The target is a deaminase from Moraxella atlantae.

Target sequence: MNFMQYAYEVSKQSTCLKRRVGCVVVKDNIVISIGFNHGYDEVCHCDMNNKNPHVLHAEEMALKDIDSADSIYVTYKPCDKCMLIIQSKGIKNVYYK

Starting minibinder: QDELVDELYFDALLVFGRYSHITKDKKSVKEFRKALKRLLKRIKKFKSMSEEEKEELIEEMRKLLKRLRKKYKKAVKKLKKKKKKKR

This is the structural model for those sequences.
């Protein structure tokens, strides 16, 4: 199973009604962290016209405890904020769908 | 065997992600996160391990995954009971 397929499997954990995003972080050919978008509580409250400020992006979840990694795979294009976080971790290879 | 270890670790990350998302037990989350970090360090050395050490690591990973799944199932049951009372 390739790393993008792993990211897809992670996206199935998202309860977001609009867009389920999955993310895997890779170092030395090992998935070392995962993330999926979600709200602070049990249920994602976001929609297209009313962005919930408590929604966490898949990338944010995957990267919060990571010092460095080689690559990141995300099932949807990272926003500008998430790209800055990815860059802050020294990740050179960003793959998305 | 390398692929098995990688897949067990990925499964543990998935169940941990589900569990940490829904549980209010922050102490338990911290303990599992530490356990996963310790396993990752050992996994990086997997190819240099003896066959006995490899088997011990795999068994420890299976035990951790079992504990995670049990905690997750309990947390899900707690959520379902809460939702039934509010409906």
């Amino acid at each position: 199973m390739n790393f993008m397929q792993y990211a897809y499997e992670v996206s199935k954990q998202s309860t977001c009604l609009k867009r389920r995003v999955g993310c895997v972080v890779v170092k030395d050919n090992i998935v070392i962290s995962i993330g999926f978008n979600h709200g602070y509580d049990e249920v994602c409250h976001c929609d297209m016209n009313n962005k919930n400020p408590h929604v966490l992006h898949a990338e944010e979840m995957a990267l919060k405890d990571i010092d460095s990694a080689d690559s990141i795979y995300v099932t949807y294009k990272p926003c500008d904020k998430c790209m800055l976080i990815i860059q802050s971790k020294g990740i050179k290879n960003v793959y998305y769908k | 065997q390398d692929e098995l270890v990688d897949e067990l670790y990925f499964d543990a990350l998935l169940v941990f992600g589900r569990y940490s998302h829904i549980t209010k037990d922050k102490k338990s989350v911290k303990e599992f996160r530490k356990a996963l970090k310790r396993l990752l360090k050992r996994i990086k050395k997997f190819k240099s391990m003896s066959e006995e050490e490899k088997e011990e690591l795999i068994e420890e990973m299976r035990k951790l995954l079992k504990r995670l799944r049990k905690k997750y199932k309990k947390a899900v049951k707690k959520l379902k009971k809460k939702k039934k009372k509010k409906r």

Every structure and outcome here comes from computation, so the verdicts reflect predicted interfaces rather than measured affinities.

After Glu7→Asp + Arg33→Leu + Leu79→Phe, the binder is predicted to bind more loosely than the starting design, which is the first reference. On the binder's first helix, Asp7 turns a faint contact with target Tyr6 into a hydrogen bond, and on the third, Phe79 newly rests against target Glu42. On the second, Leu33 still meets target Asp65 but gives up arginine's salt bridge to it, while also removing a positive charge near target Lys64. The three effects cannot be separated, and none of the edits is kept.

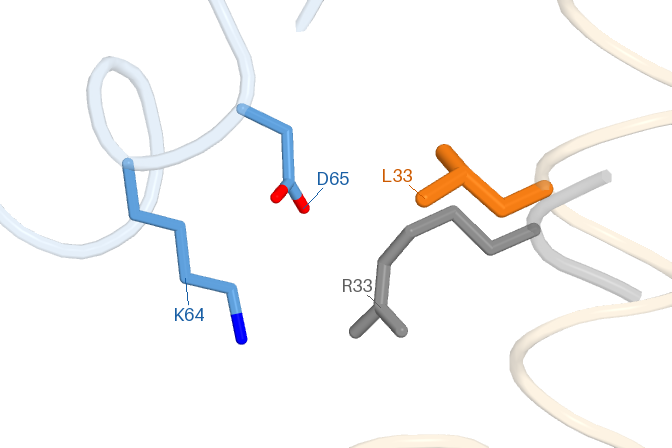
Arg33→Leu beside target Lys64 and Asp65, with the old side chain in gray, the new one in orange and target residues in blue. Only one of the repeated predictions is pictured each time, with dashes for its possible hydrogen bonds; only those that persist from model to model count as bonds in the text.

The Leu13→Ala mutant looks like a large step backward in the prediction. Leu13, on the binder's first helix, lies across a largely nonpolar stretch of target strand: Val31, Ile32, Ser33 and Ile34. With alanine, no reliable bound structure emerges. A lone methyl group probably cannot cover the surface that leucine buries.

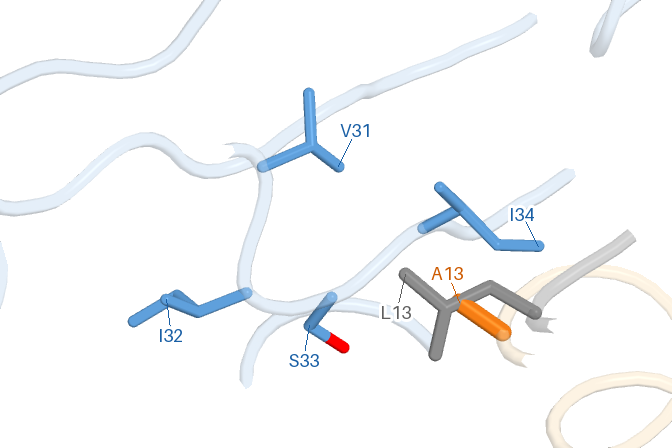
Leu13→Ala with target Val31, Ile32, Ser33 and Ile34.

Here is the call for Leu13→Trp: predicted binding is sharply down. Leucine's contacts with the same strand again give way to an uncertain placement of the binder. Tryptophan offers ample nonpolar surface, but its rigid rings may not fit. Since both smaller and larger side chains fare badly, this site appears to select for size and shape, and Leu13 stays.

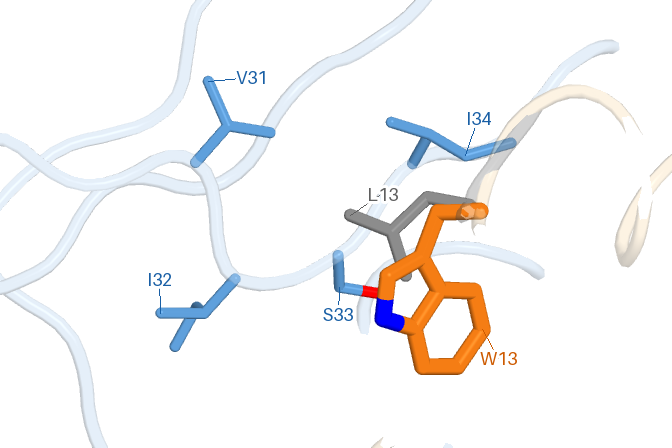
Leu13→Trp overlaid on the reference pose, with target Val31, Ile32, Ser33 and Ile34.

Expected consequence of Arg33→Trp: greatly weakened binding. The binder's arginine pairs with target Asp65 in a loop, despite the nearby positive charge of target Lys64. The tryptophan mutant has no dependable docked position. A bulky ring system may be hard to accommodate in this polar spot, so the edit is dropped.

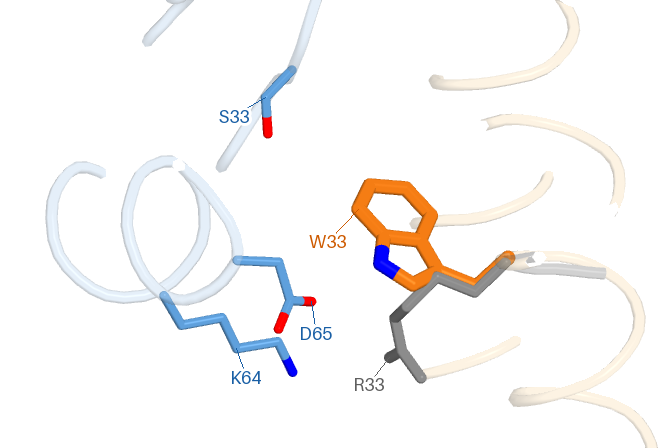
Arg33→Trp overlaid on the reference pose, with target Ser33, Lys64 and Asp65.

After Glu7→Arg, the binder is predicted to bind tighter. Glu7 only grazes target Tyr6, whereas Arg7 forms a salt bridge with Glu9 on the same target helix. Reversing the charge plausibly helps because a long, positive side chain can reach and complement this acidic neighbor. This mutant becomes the reference.

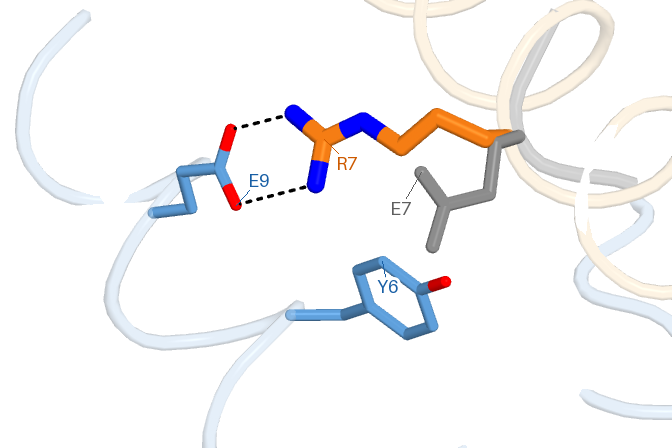
Glu7→Arg with target Tyr6 and Glu9.

As modelled, the Phe10→Met mutant looks like a major setback. The binder's Phe10 sits against Tyr6, Glu9 and Val10 of the target helix and Ile34 of the strand, spanning both elements. With methionine, the complex can no longer be modelled with confidence. A flexible chain, though hydrophobic, seems a poor substitute for a broad, flat ring, so Phe10 remains.

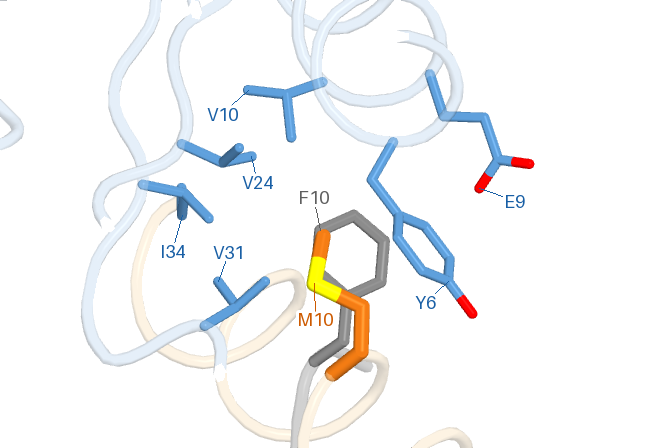
Phe10→Met among target Tyr6, Glu9, Val10, Val24, Val31 and Ile34.

The call for Tyr9→Leu + Arg33→His + Lys44→Asp is that predicted binding is far down. In the reference, binder Tyr9 brushes target Val31 and Ile32, Arg33 pairs with target Asp65, and Lys44 lightly meets target Asp28 and Ile30. The mutant finds no convincing pose. Placing an acid near Asp28 could be unfavorable, but this mutant alone cannot assign blame, and all three edits are discarded.

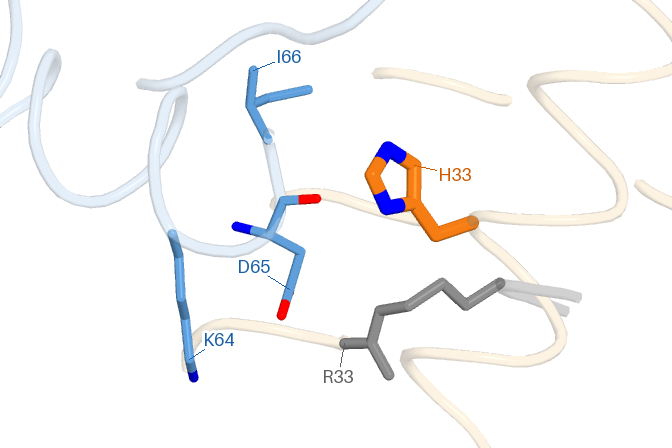
Arg33→His with target Lys64, Asp65 and Ile66.

Computed consequence of Asp6→Glu: preserved binding. Asp6, early in the binder's first helix, has no consistent partner, while the longer glutamate reaches target Met1. Touching the end of a chain, which is often mobile, may be worth little. The reference keeps Asp6.

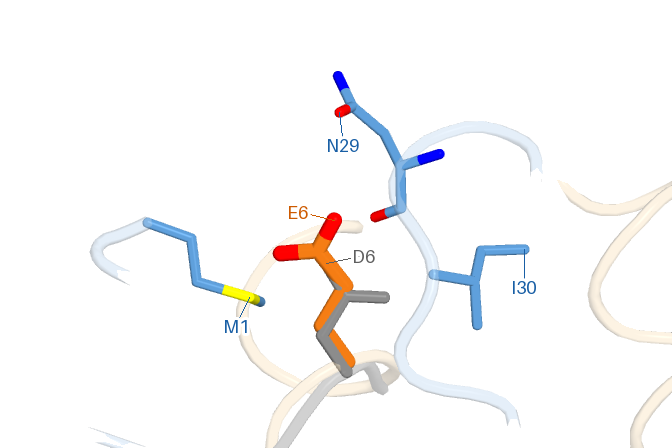
Asp6→Glu near target Met1, Asn29 and Ile30.

After Arg33→His alone, the binder is expected to bind as before. Histidine stays against target Asp65, losing both the salt bridge and the like-charge encounter with target Lys64, changes that may offset each other. The salt bridge therefore appears dispensable, and the earlier triple mutant's drop probably involves Tyr9→Leu, Lys44→Asp or the combination. With nothing gained, Arg33 stays.

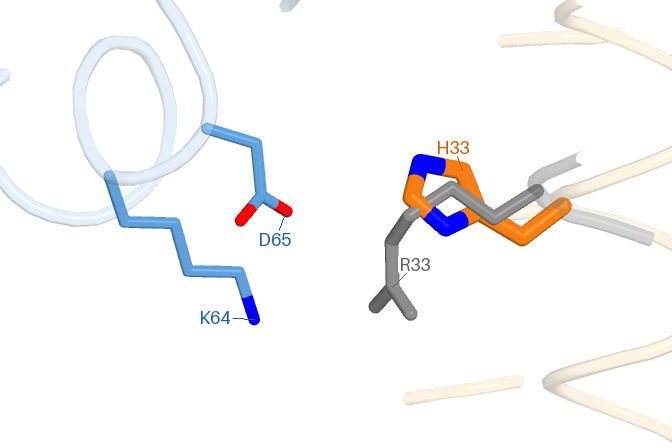
Arg33→His beside target Lys64 and Asp65.

The Glu55→Arg + Leu79→Arg + Lys86→Ala mutant looks like an improvement in the model. All three positions are on the binder's third helix, and neither 55 nor 86 has a steady partner on the target before or after. Leu79 leans on target Glu42, whereas Arg79 only skims Tyr40 and Glu42. A positive charge may suit that acidic loop, but these contacts do not explain the gain, and no single edit can be credited. All three enter the reference.

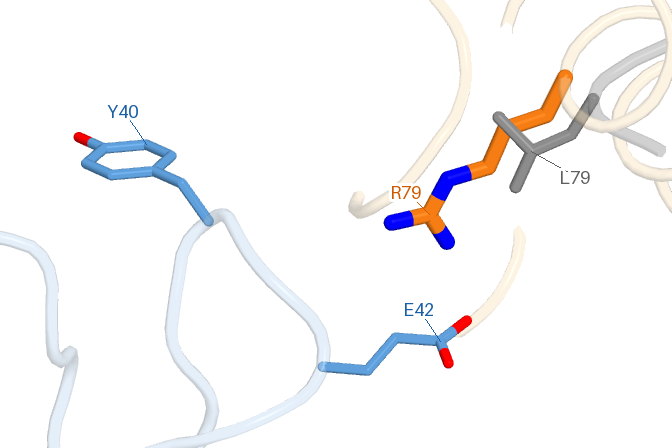
Leu79→Arg with target Tyr40 and Glu42.

For Leu14→Phe + Lys44→Ile + Arg79→Ala, the call is that predicted binding is steeply down. Binder Phe14 meets target Val10 and Gln13, as leucine does. Ile44 loses the salt bridge that Lys44 makes with target Asp28 in the current reference and merely grazes Ile30, while Ala79 retains just a faint contact with target Glu42. Elsewhere, binder Arg7 gains contact with target Tyr6, and Phe10 with target Val31. Removing two positive charges near acidic residues may outweigh those gains, or the larger ring may fit poorly. The edits are set aside together.

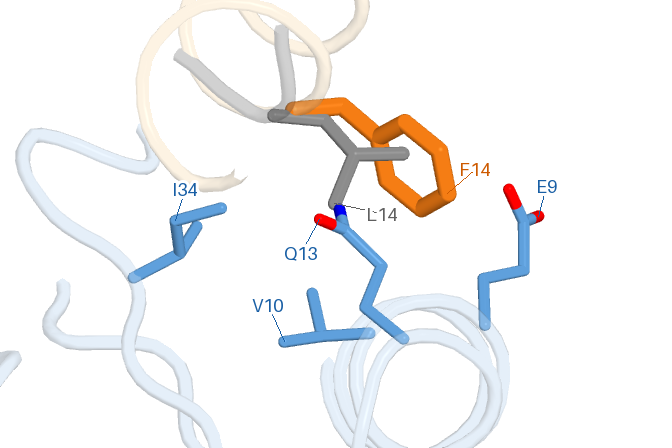
Leu14→Phe with target Glu9, Val10, Gln13 and Ile34.

Predicted consequence of Arg33→Tyr: much weaker binding. Arginine's pairing with target Asp65 disappears, and the binder has no trustworthy placement. Because histidine is tolerated without that salt bridge, lost charge is unlikely to be the whole reason. Tyrosine and tryptophan together suggest that large aromatic side chains do not suit this site, and Arg33 is retained.

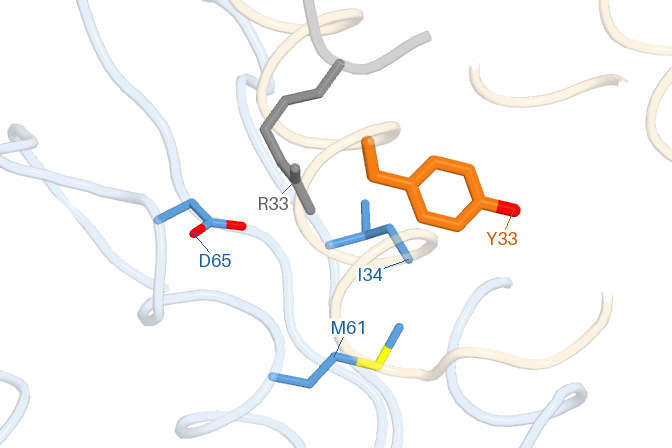
Arg33→Tyr overlaid on the reference pose, with target Ile34, Met61 and Asp65.

After Tyr9→Phe, the binder is predicted to bind about as well as the reference. Either ring at binder position 9 makes only light contact with target Ile30, Val31 and Ile32. The hydroxyl seems to contribute little at this nonpolar edge, and the reference keeps its tyrosine.

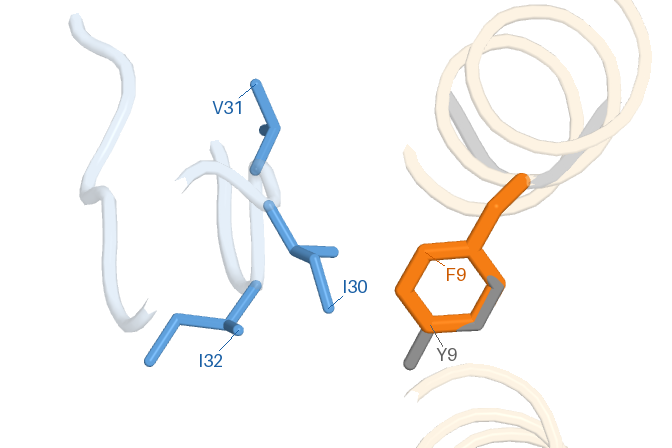
Tyr9→Phe with target Ile30, Val31 and Ile32.

The Arg7→Trp mutant looks, by prediction, like a big step backward. Tryptophan lies against target Met1 and Tyr6 but forfeits the salt bridge to Glu9. Farther along the helix, binder His21 gains contact with target Phe36 and loses its hydrogen bond to His38. Added nonpolar contact apparently cannot replace the lost polar pairings, which supports keeping Arg7.

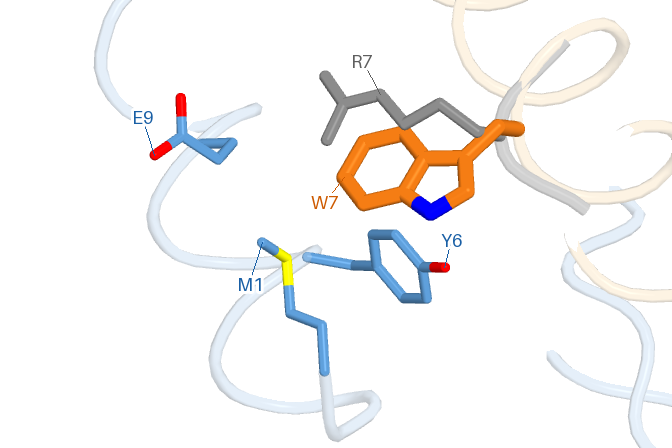
Arg7→Trp with target Met1, Tyr6 and Glu9.

Here is the call for Gly17→Gln: predicted binding is flat. Gly17, on the binder's first helix, is only just in contact with target Ile34, Phe36 and Met61. Glutamine fills in against Ile34 and Met61 and hydrogen-bonds to the Ile34 backbone. The cost of immobilizing a flexible polar side chain and stripping away its water may cancel that benefit. Gly17 stays.

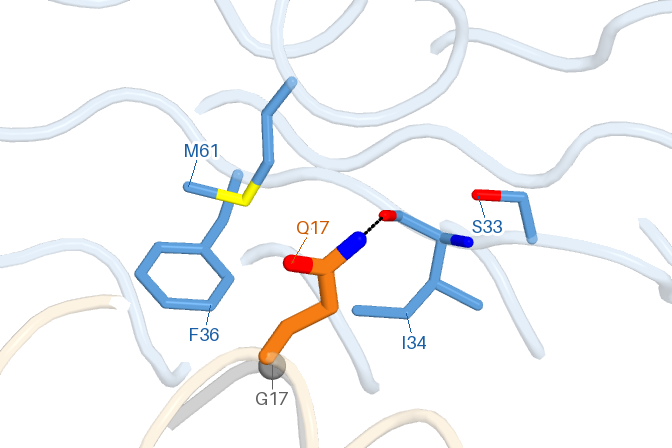
Gly17→Gln with target Ser33, Ile34, Phe36 and Met61.

Expected consequence of Asp6→Glu, this time in the updated reference: essentially unchanged binding. Here the binder's aspartate already reaches target Met1, and glutamate does the same. The extra methylene changes neither charge nor partner, and it is not adopted.

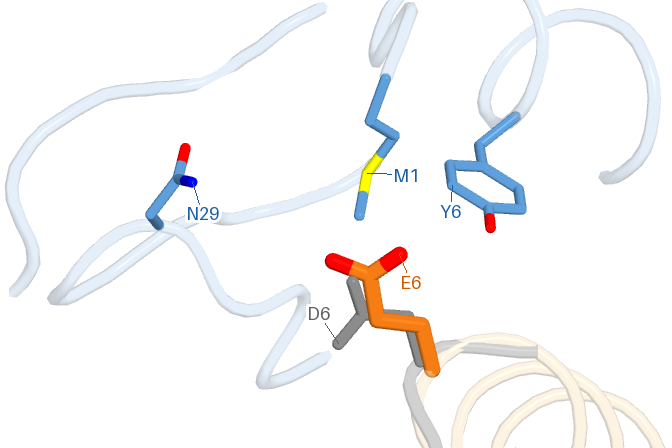
Asp6→Glu near target Met1, Tyr6 and Asn29.

After His21→Val, the binder is expected to bind more tightly. His21, toward the end of the binder's first helix, touches target His38 and hydrogen-bonds to it. Valine gives up that bond but nestles against both Phe36 and His38. A compact nonpolar group plausibly suits these rings better, since an exposed hydrogen bond must compete with water. This mutant is the new reference.

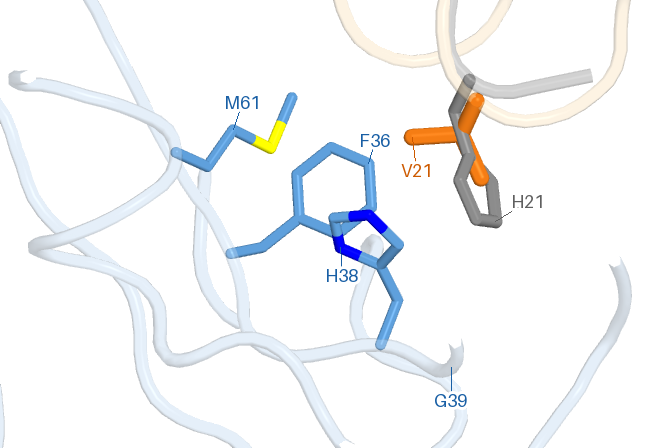
His21→Val with target Phe36, His38, Gly39 and Met61.

In the calculation, the Asp6→Gly + Arg18→Phe + Arg33→Ile mutant looks like a severe setback. In the reference, binder Asp6 brushes target Tyr6, Arg18 lies along target Gln13 and hydrogen-bonds to it, and Arg33 pairs with target Asp65. The mutant yields no credible complex. Glycine may loosen the helix, and neither nonpolar replacement can make arginine's polar interactions, but their shares of the loss are unknown. None is carried forward.

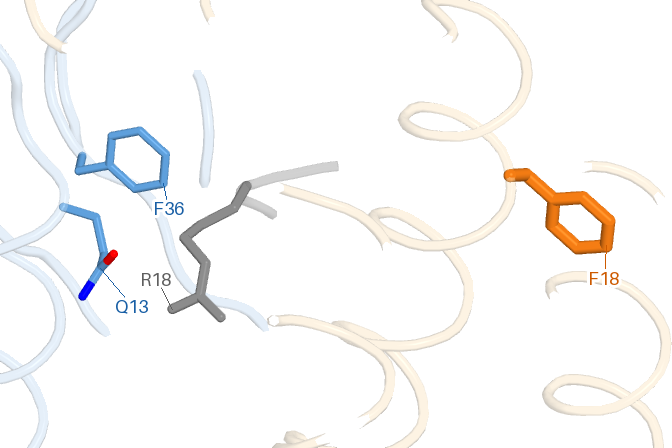
Arg18→Phe overlaid on the reference pose, with target Gln13 and Phe36.

The call for Ser20→Thr is that predicted binding is level. Both serine and threonine at binder position 20 make only glancing contact with target Met61. The added methyl group seems to find little to bury, so Ser20 remains.

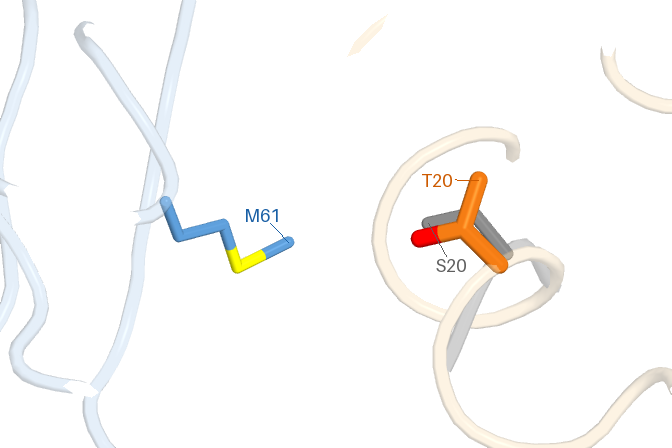
Ser20→Thr beside target Met61.

The best design overall carries Glu7→Arg + His21→Val + Glu55→Arg + Leu79→Arg + Lys86→Ala. Its interface is modelled with confidence, and it is predicted to bind far better than the starting design.

Final minibinder: QDELVDRLYFDALLVFGRYSVITKDKKSVKEFRKALKRLLKRIKKFKSMSEEEKRELIEEMRKLLKRLRKKYKKAVKKRKKKKKKAR

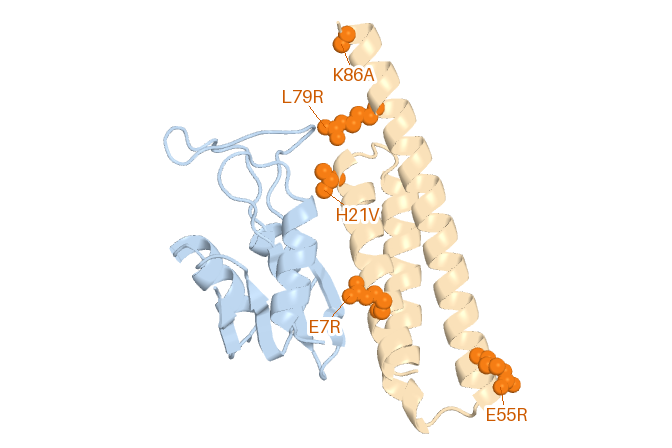
The whole final complex, with the target in pale blue, the binder in pale orange and side chains that differ from the start as orange spheres.

For this target, the predictions favor a well-fitted nonpolar face on the binder's first helix. It needs an aromatic ring at position 10 between the target's helix and Ile34, and a medium aliphatic side chain at 13 over target Val31 through Ile34. A compact nonpolar residue at 21 suits target Phe36 and His38. Binder Leu14, against target Val10 and Gln13, and Leu40, against target Ile30 and Ile32, extend this surface, though neither is tested alone.

Around that face, the predictions favor a positive side chain at binder position 7 for target Glu9, and either arginine or histidine at 33 near target Asp65. Arg18 supplies a hydrogen bond to target Gln13, although its individual worth is unknown, and the third-helix edits are supported only as a set. The changes to avoid are shrinking or greatly enlarging Leu13, trading Phe10 for a flexible chain, and placing large aromatics at 7 or 33. Conservative swaps at 6, 9 and 20, and glutamine at 17, bring no predicted gain, even where they add contacts.